Mutating a minibinder against a hemerythrin-like protein

The starting design is a helical minibinder of 86 residues that sits against the helices of its target, a hemerythrin-like domain-containing protein from Rhodocyclales. Every structure and outcome here comes from computation, and none has been measured at the bench.

Target sequence: MTAMQQAIAIIKDEHQSMGAVLKGLQAHVEAVREGRDKPDFPLFQAMFDYIETIPDRVHHPKEDEYLFRLLRLRSDEANVILDELEGQHDVCATLLSSVRKAMASYRETGELAGFERSLQAYATFLWEHMRKEEELVLPLAEKHLTGEDWEAIHAAFQANRSQAW

Starting design: VSEEILGMSIEEVIEGIEEAIEEIEELIEEVREPFEDLWLYKMLVRKYKELVEEYKTAKPEELRQILADLFFVKYLFKALRYVLEQ

A model of the two together, with the target as the first chain:
């Protein structure tokens, strides 16, 4: 496989991992809403901790510093979508903090609906974010980036594979 | 490390570690087939194996962190299991 093919596979695999966590959270909240489960607050906390430590602190900065930066150097064609996505990376911690606050309110009051809405909005935000990266950014990166660019991106994302959290 | 774990005796921490290991071993197999190629699953299995090795030679002051890390691994595997229950 080329460095390009390897880097894209890693990025998509990390997106699939984030998606699995979001799906697990939503499934558990649905089970609670339907009376099939009791809320597992340690599970919610672990999921939010995962998102904060890997997607937000590791995955997104490498997208900004390598994929997005290099694409801007090679072409202006993606600048509008890159501005949008970098802005979304900038607010991820704030959005996650809002979900944690909604969970705390649910824990205190027993009112699930606000937490479920907050989690759904956050999940929708992340799914759309990842979709735009895969459907809009990656094709332009394939078109414009050099082999050396892809080697740098692959090396940066390969480091995620060997990291303990 | 959570306040709950900080309040446990060393004996309770050791029991918790061994119980978490049993639970994680079950979860690993329960979610393996649909997720064995997923980066998160592979990372969790790797981290789990590292924690088991650390436990074999752990000093008493390291045990609470090992338990906390095992809980984190356990809960992420449980999230994957919830995906399968949909």
């Amino acid at each position: 496989m080329t460095a390009m093919q390897q880097a894209i596979a890693i990025i998509k695999d990390e997106h699939q991992s984030m998606g699995a966590v979001l799906k697990g959270l939503q499934a558990h909240v649905e089970a609670v809403r339907e009376g099939r489960d009791k809320p597992d607050f340690p599970l919610f906390q672990a999921m939010f901790d995962y998102i904060e430590t890997i997607p937000d602190r590791v995955h997104h900065p490498k997208e900004d510093e390598y994929l997005f930066r290099l694409l801007r150097l090679r072409s202006d064609e993606a600048n509008v979508i890159l501005d949008e996505l970098e802005g979304q990376h900038d607010v991820c911690a704030t959005l996650l903090s809002s979900v944690r606050k909604a969970m705390a309110s649910y824990r205190e009051t027993g009112e699930l609906a606000g937490f479920e809405r907050s989690l759904q909005a956050y999940a929708t935000f992340l799914w759309e974010h990842m979709r735009k990266e895969e459907e809009l950014v990656l094709p332009l990166a394939e078109k414009h980036l050099t082999g050396e660019d892809w080697e740098a991106i692959h090396a940066a994302f390969q480091a995620n594979r060997s990291q303990a959290w | 490390v959570s306040e709950e774990i900080l309040g446990m005796s060393i004996e309770e921490v050791i029991e918790g570690i061994e119980e978490a290991i049993e639970e994680i071993e079950e979860l690993i197999e329960e979610v393996r087939e649909p997720f064995e190629d997923l980066w998160l699953y592979k990372m969790l299995v790797r981290k789990y194996k590292e924690l088991v090795e650390e436990y074999k030679t752990a000093k008493p002051e390291e045990l609470r962190q090992i338990l906390a890390d095992l809980f984190f691994v356990k809960y992420l595997f449980k999230a994957l299991r919830y995906v399968l229950e949909q």

The binder's loop residue Leu38 and the start of its helix 3, Trp39 and Leu40, lie along the target from Asp13 to Ser17. Further along that helix, Met43, Leu44 and Lys47 gather around target Trp165. Binder helix 4 lays Phe72, Tyr75, Leu76 and Ala79 across the target from Pro42 to Tyr50, and extends Tyr82 toward target His28 and Asp37. All mutations are in the binder, and each round starts from the best design so far.

Round 1. Leu38→Gly/Gln86→Gly is strongly disfavored by the calculation. Leu38 rests against target Gln16 and Ser17, whereas Gly38 only grazes target Asp13. Gly86 keeps just a trace of the contact with target Ala27. Binder Met43 gains target Ile54, but this apparently cannot make up for packing lost at both ends of the interface.

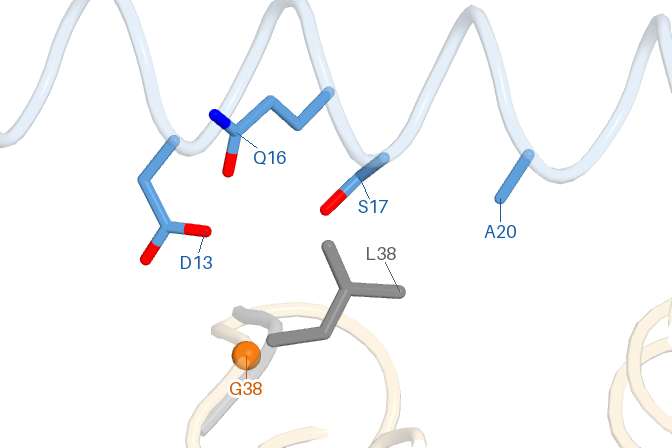
Leu38→Gly near target Asp13, Gln16 and Ser17, with the old side chain in gray, the new in orange and target residues in blue. Each close-up shows one of several predicted models, with close polar atoms joined by dashes; the description keeps to bonds found in a majority of the models.

Round 2. The calculation heavily disfavors Leu38→Gln/Ala79→Tyr/Gln86→Tyr. No reliable pose emerges, so the new contacts are unknown. Ala79 originally lies against target Met47, where a tyrosine ring may not fit, though the other two mutations could also be responsible.

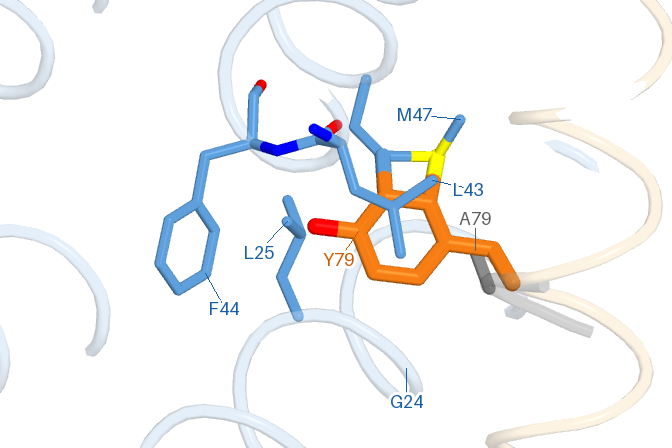
Ala79→Tyr among target Gly24, Leu43, Phe44 and Met47.

Round 3. Leu76→Thr/Val83→Leu is disfavored. Leu83 keeps target Lys23 and adds Ala20, while Thr76 keeps target Met47 but no longer reaches Tyr50. Losing leucine's nonpolar cover over that ring plausibly outweighs the added contact.

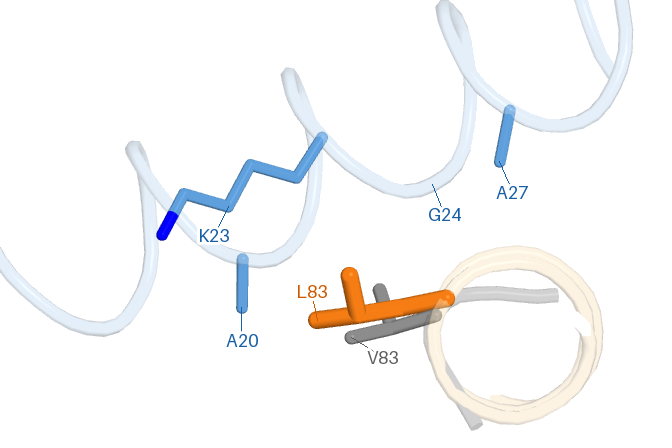
Val83→Leu beside target Ala20, Lys23, Gly24 and Ala27.

Round 4. Leu38→His/Arg46→Asn comes out strongly disfavored. The binder cannot be placed with confidence. The pair replaces both the leucine against target Gln16 and Ser17 and the arginine that hydrogen-bonds to the backbone of target Arg161, a distance the shorter asparagine may not span.

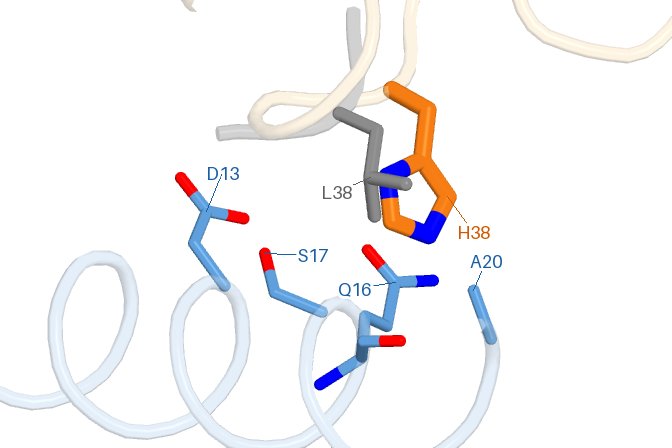
Leu38→His with target Asp13, Gln16, Ser17 and Ala20.

Round 5. Leu38→Glu/Leu76→Met/Tyr82→Arg is disfavored by a wide margin. Its pose is too uncertain to read. In the starting design, Tyr82 lies against target Gly24, His28 and Leu43 and hydrogen-bonds to His28 and Asp37, a combination a flexible arginine may not reproduce. Glu38 could also bring negative charge close to target Asp13.

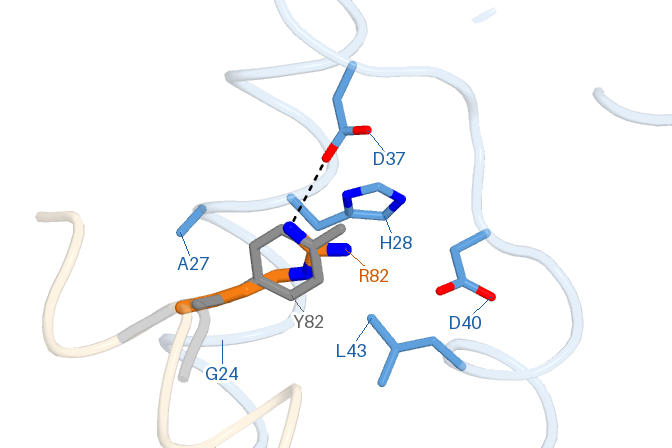
Tyr82→Arg near target Gly24, His28, Asp37 and Leu43.

Round 6. Trp39→Gly/Lys59→Ser is favored by the calculation and becomes the best design so far. Gly39 gives up the tryptophan's packing against target Asp13, Glu14, Ile54 and Arg161 but retains the backbone hydrogen bond to Asp13. A bulky ring may suit this largely charged patch poorly. Position 59 has no lasting target contact before or after, but its share of the gain cannot be separated. Both mutations are carried forward.

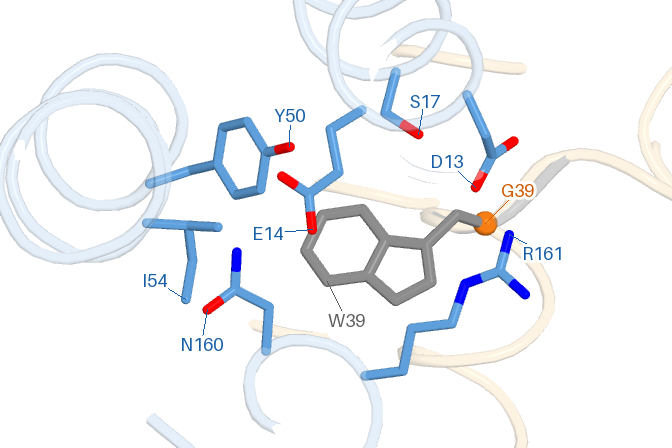
Trp39→Gly among target Asp13, Glu14, Ile54 and Arg161.

Round 7. The calculation disfavors Leu6→Ala/Gly39→Phe. Phe39 recovers the tryptophan's partners and adds target Ser17, and binder Met43 gains target Tyr50 and Ile54, so broader contact does not ensure a better prediction. The ring may again be unwelcome, or Ala6, which makes no steady target contact, may loosen the binder's own fold.

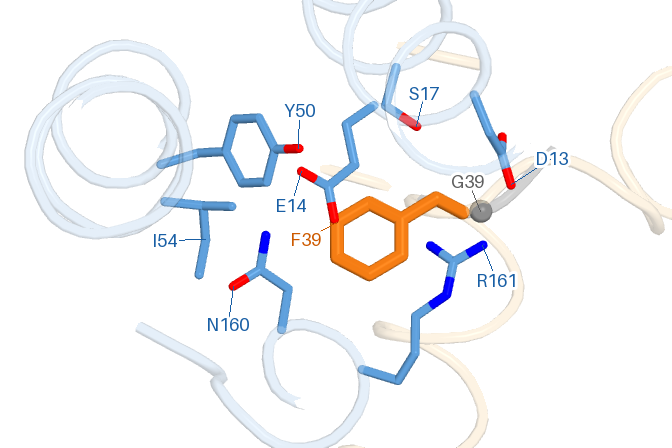
Gly39→Phe with target Asp13, Glu14, Ser17, Ile54 and Arg161.

Round 8. Gly39→Phe/Val73→Ala/Tyr75→Arg is strongly disfavored. Phe39 sets a ring against target Asp13, Glu14 and Arg161, and Ala73 touches target Trp165 as the valine does. Arg75 holds target Pro42 and Ala46 but loses Leu43. These modest shifts do not single out a cause for so large a drop.

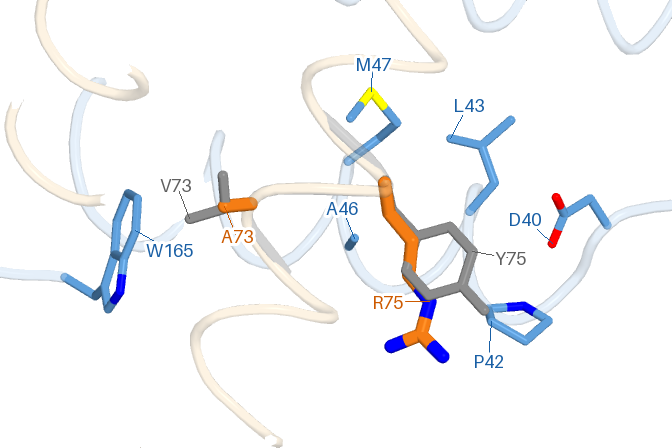
Tyr75→Arg and Val73→Ala near target Pro42, Leu43, Ala46 and Trp165.

Round 9. With Phe72→Val/Tyr75→Arg, the design is heavily disfavored. Arg75 preserves the tyrosine's contacts with target Pro42, Leu43 and Ala46. Phe72, however, spans target Ala46, Asp49, Tyr50 and Trp165, and Val72 holds none of them steadily. The missing ring at 72 is the likelier cause.

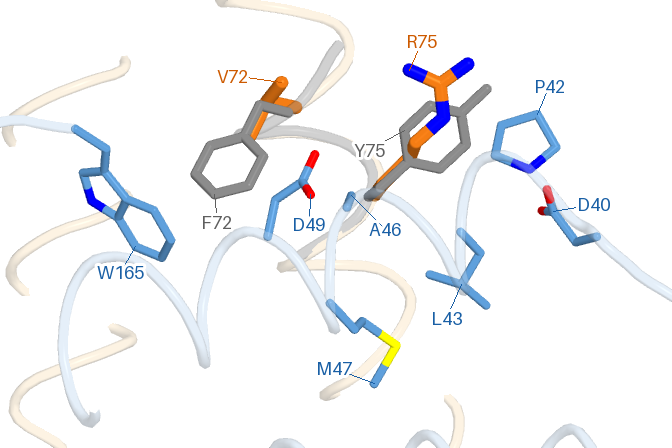
Tyr75→Arg and Phe72→Val beside target Pro42, Ala46, Asp49 and Trp165.

Round 10. The calculation strongly disfavors Leu38→Trp/Gly39→Ile/Gln86→Met. It finds no dependable arrangement of the two chains. Larger side chains at 38 and 39 might crowd the binder backbone away from target Asp13 and Ser17, though this remains conjecture.

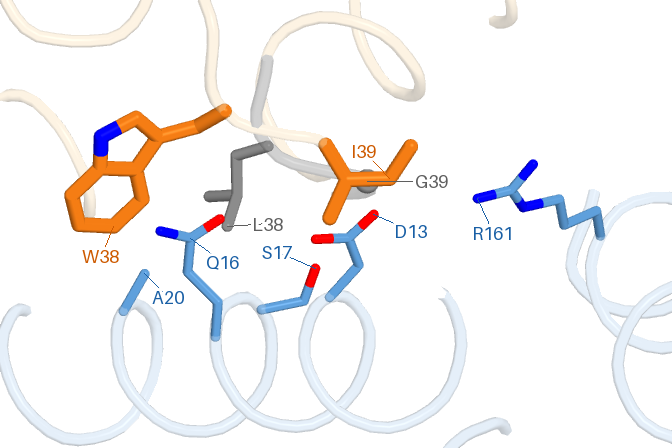
Leu38→Trp and Gly39→Ile with target Asp13, Gln16, Ser17 and Arg161.

Round 11. Phe72→Ala/Tyr75→Trp/Lys78→Arg is sharply disfavored. Trp75 meets the same target residues as the tyrosine, and Arg78 maintains the salt bridge to target Asp40. Ala72 retains only target Trp165, which binder Leu76 now also touches. The clearest loss is again at 72, suggesting that a larger ring at 75 cannot stand in for it.

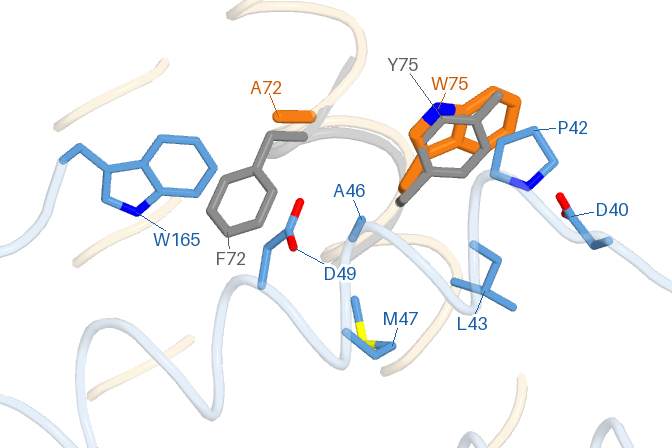
Tyr75→Trp and Phe72→Ala near target Pro42, Leu43, Ala46, Asp49 and Trp165.

Round 12. Leu38→Gln/Leu40→Val/Tyr82→Phe is strongly disfavored. There is no trustworthy pose to inspect. Phe82 lacks the hydroxyl that can hydrogen-bond to target His28 and Asp37, Val40 has less reach toward target Tyr50, and Gln38 makes a nonpolar side chain polar. Any of these could contribute.

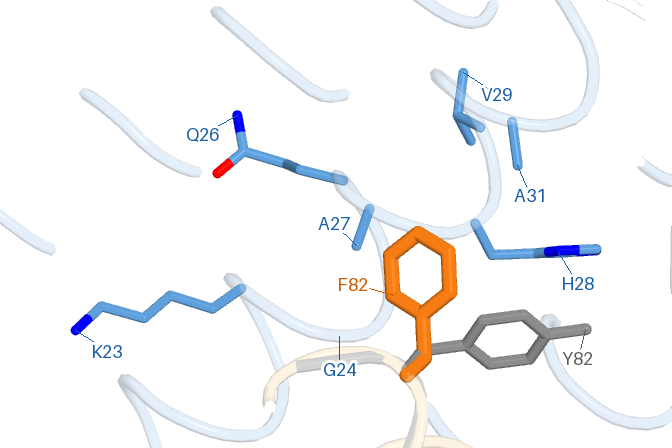
Tyr82→Phe, laid onto the earlier design's pose, beside target Gly24, Ala27 and His28.

Round 13. Leu40→Ile/Phe72→Ala is disfavored by the calculation. Ile40 behaves like the leucine, packing against target Ser17 and Tyr50 and keeping the backbone hydrogen bond to Ser17. Ala72 loses target Ala46, Asp49 and Tyr50, which probably accounts for the decline even though binder Leu76 picks up target Trp165.

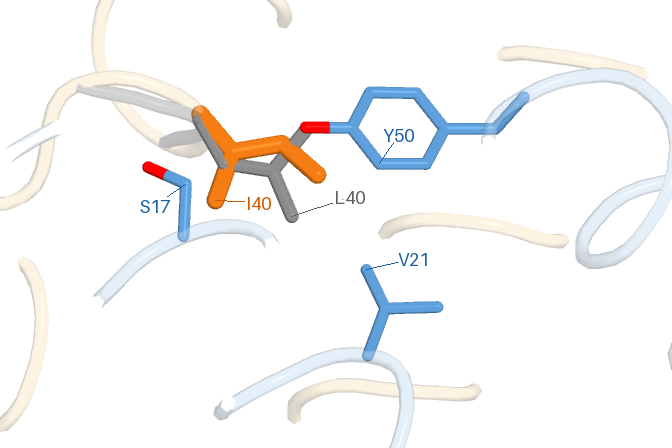
Leu40→Ile with target Ser17, Val21 and Tyr50.

Round 14. The calculation disfavors Leu76→Arg/Val83→Lys by a large margin. The binder's position is unresolved. Arg76 would bring a charge to where leucine covers target Met47 and Tyr50, and Lys83 would face the like charge of target Lys23. Both are plausible penalties.

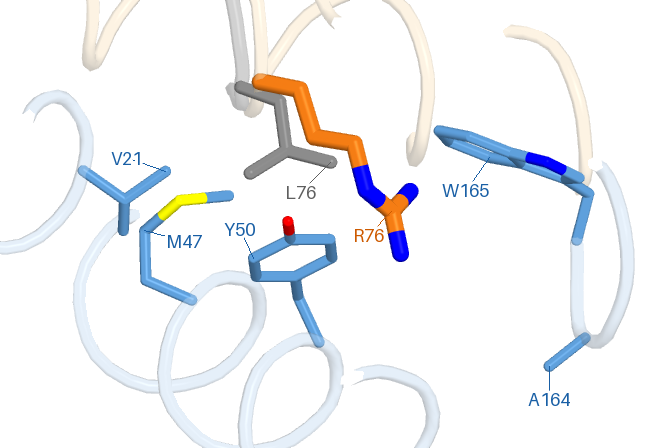
Leu76→Arg among target Val21, Met47, Tyr50 and Trp165.

Round 15. Gly39→Ser/Arg46→Phe/Lys78→Tyr comes out heavily disfavored. Ser39 adds hydrogen bonds to target Asp13 and Ser17. However, Phe46 forfeits the bond to the backbone of target Arg161, and Tyr78 exchanges the salt bridge with target Asp40 for a glancing contact with Leu43. The lost polar links may outweigh the new ones, but their separate costs are unknown.

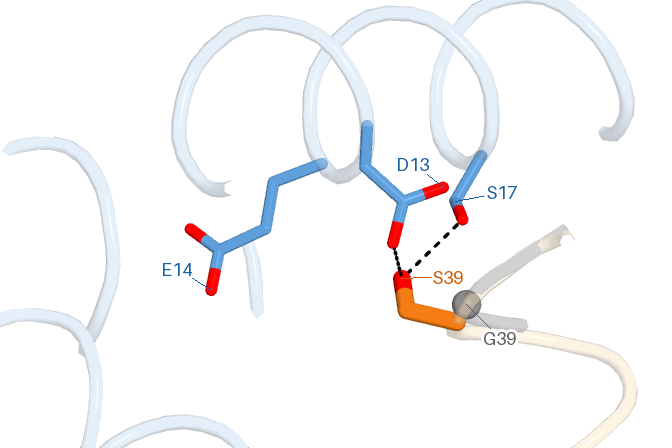
Gly39→Ser beside target Asp13, Glu14 and Ser17.

Round 16. Tyr75→Phe/Gln86→Arg is disfavored. Phe75 still covers target Pro42, Leu43 and Ala46, and Arg86 still meets target Ala27. Target Trp165 loses binder Val73 and gains binder Leu76. The contacts offer no clear explanation.

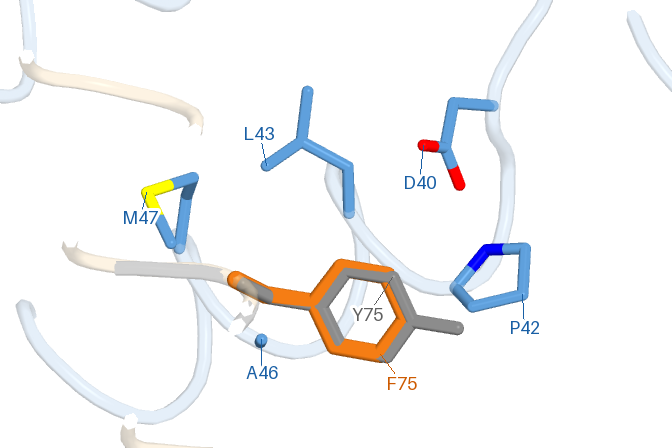
Tyr75→Phe near target Asp40, Pro42, Leu43 and Ala46.

Round 17. The calculation favors Arg32→Glu/Tyr75→Arg/Ala79→Gly, and all three are kept. Arg75 lies along target Pro42, Leu43 and Ala46, while Gly79 only skims target Gly24, Leu43 and Met47. Position 32 remains without a steady target contact. Binder Tyr82 gains packing against target Asp37, although binder Val73 leaves target Trp165 and binder Lys78 loses its salt bridge to target Asp40. Glycine may let helix 4 settle differently, but no mutation can be credited alone. Arg75 is tolerated here, which suggests that its companions drive the losses in rounds 8 and 9.

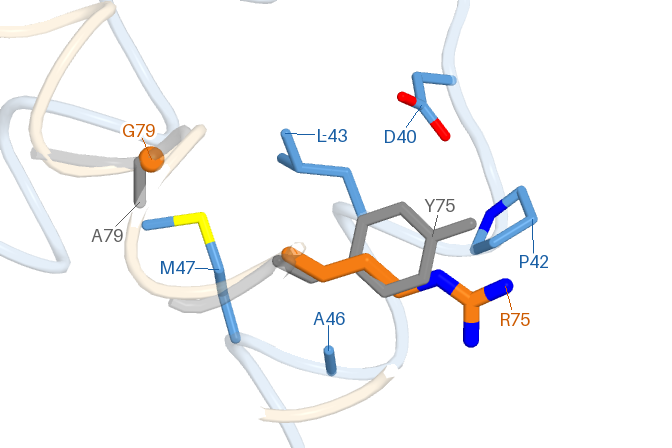
Tyr75→Arg and Ala79→Gly with target Asp40, Pro42, Leu43, Ala46 and Met47.

The best design overall is that of round 17, carrying Arg32→Glu/Trp39→Gly/Lys59→Ser/Tyr75→Arg/Ala79→Gly. It is strongly favored over the start, and its interface is predicted with confidence, although binder Glu85 sits near the like charge of target Asp37.

Final design: VSEEILGMSIEEVIEGIEEAIEEIEELIEEVEEPFEDLGLYKMLVRKYKELVEEYKTASPEELRQILADLFFVKRLFKGLRYVLEQ

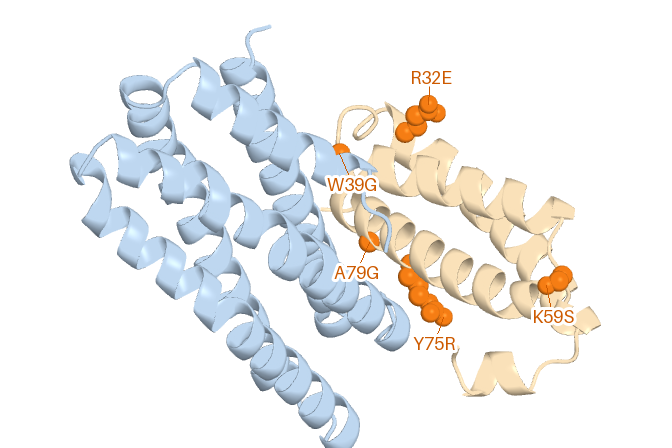
The whole final complex, with the target in pale blue, the binder in pale orange and side chains that differ from the start as orange spheres.

Against this target, the predictions favor a nonpolar center on binder helix 4: an aromatic ring at 72 against target Ala46, Tyr50 and Trp165, and leucine at 76 over target Met47 and Tyr50. Tyrosine at 82 adds packing and hydrogen bonds at target His28 and Asp37. At the other end, they favor leucine at 38, glycine at 39 and an aliphatic residue at 40, with the binder backbone bonding to target Asp13 and Ser17. The favored designs also retain binder Arg46 and the helix 3 side chains around target Trp165. Binder position 75 accommodates tyrosine or, in the final combination, arginine, while 79 stays small.

The predictions argue against shrinking binder Phe72, replacing Leu38 or Tyr82, placing polar or charged side chains at 76, and adding bulk at 39 or 79. Because every round combines mutations, each of these preferences is an inference.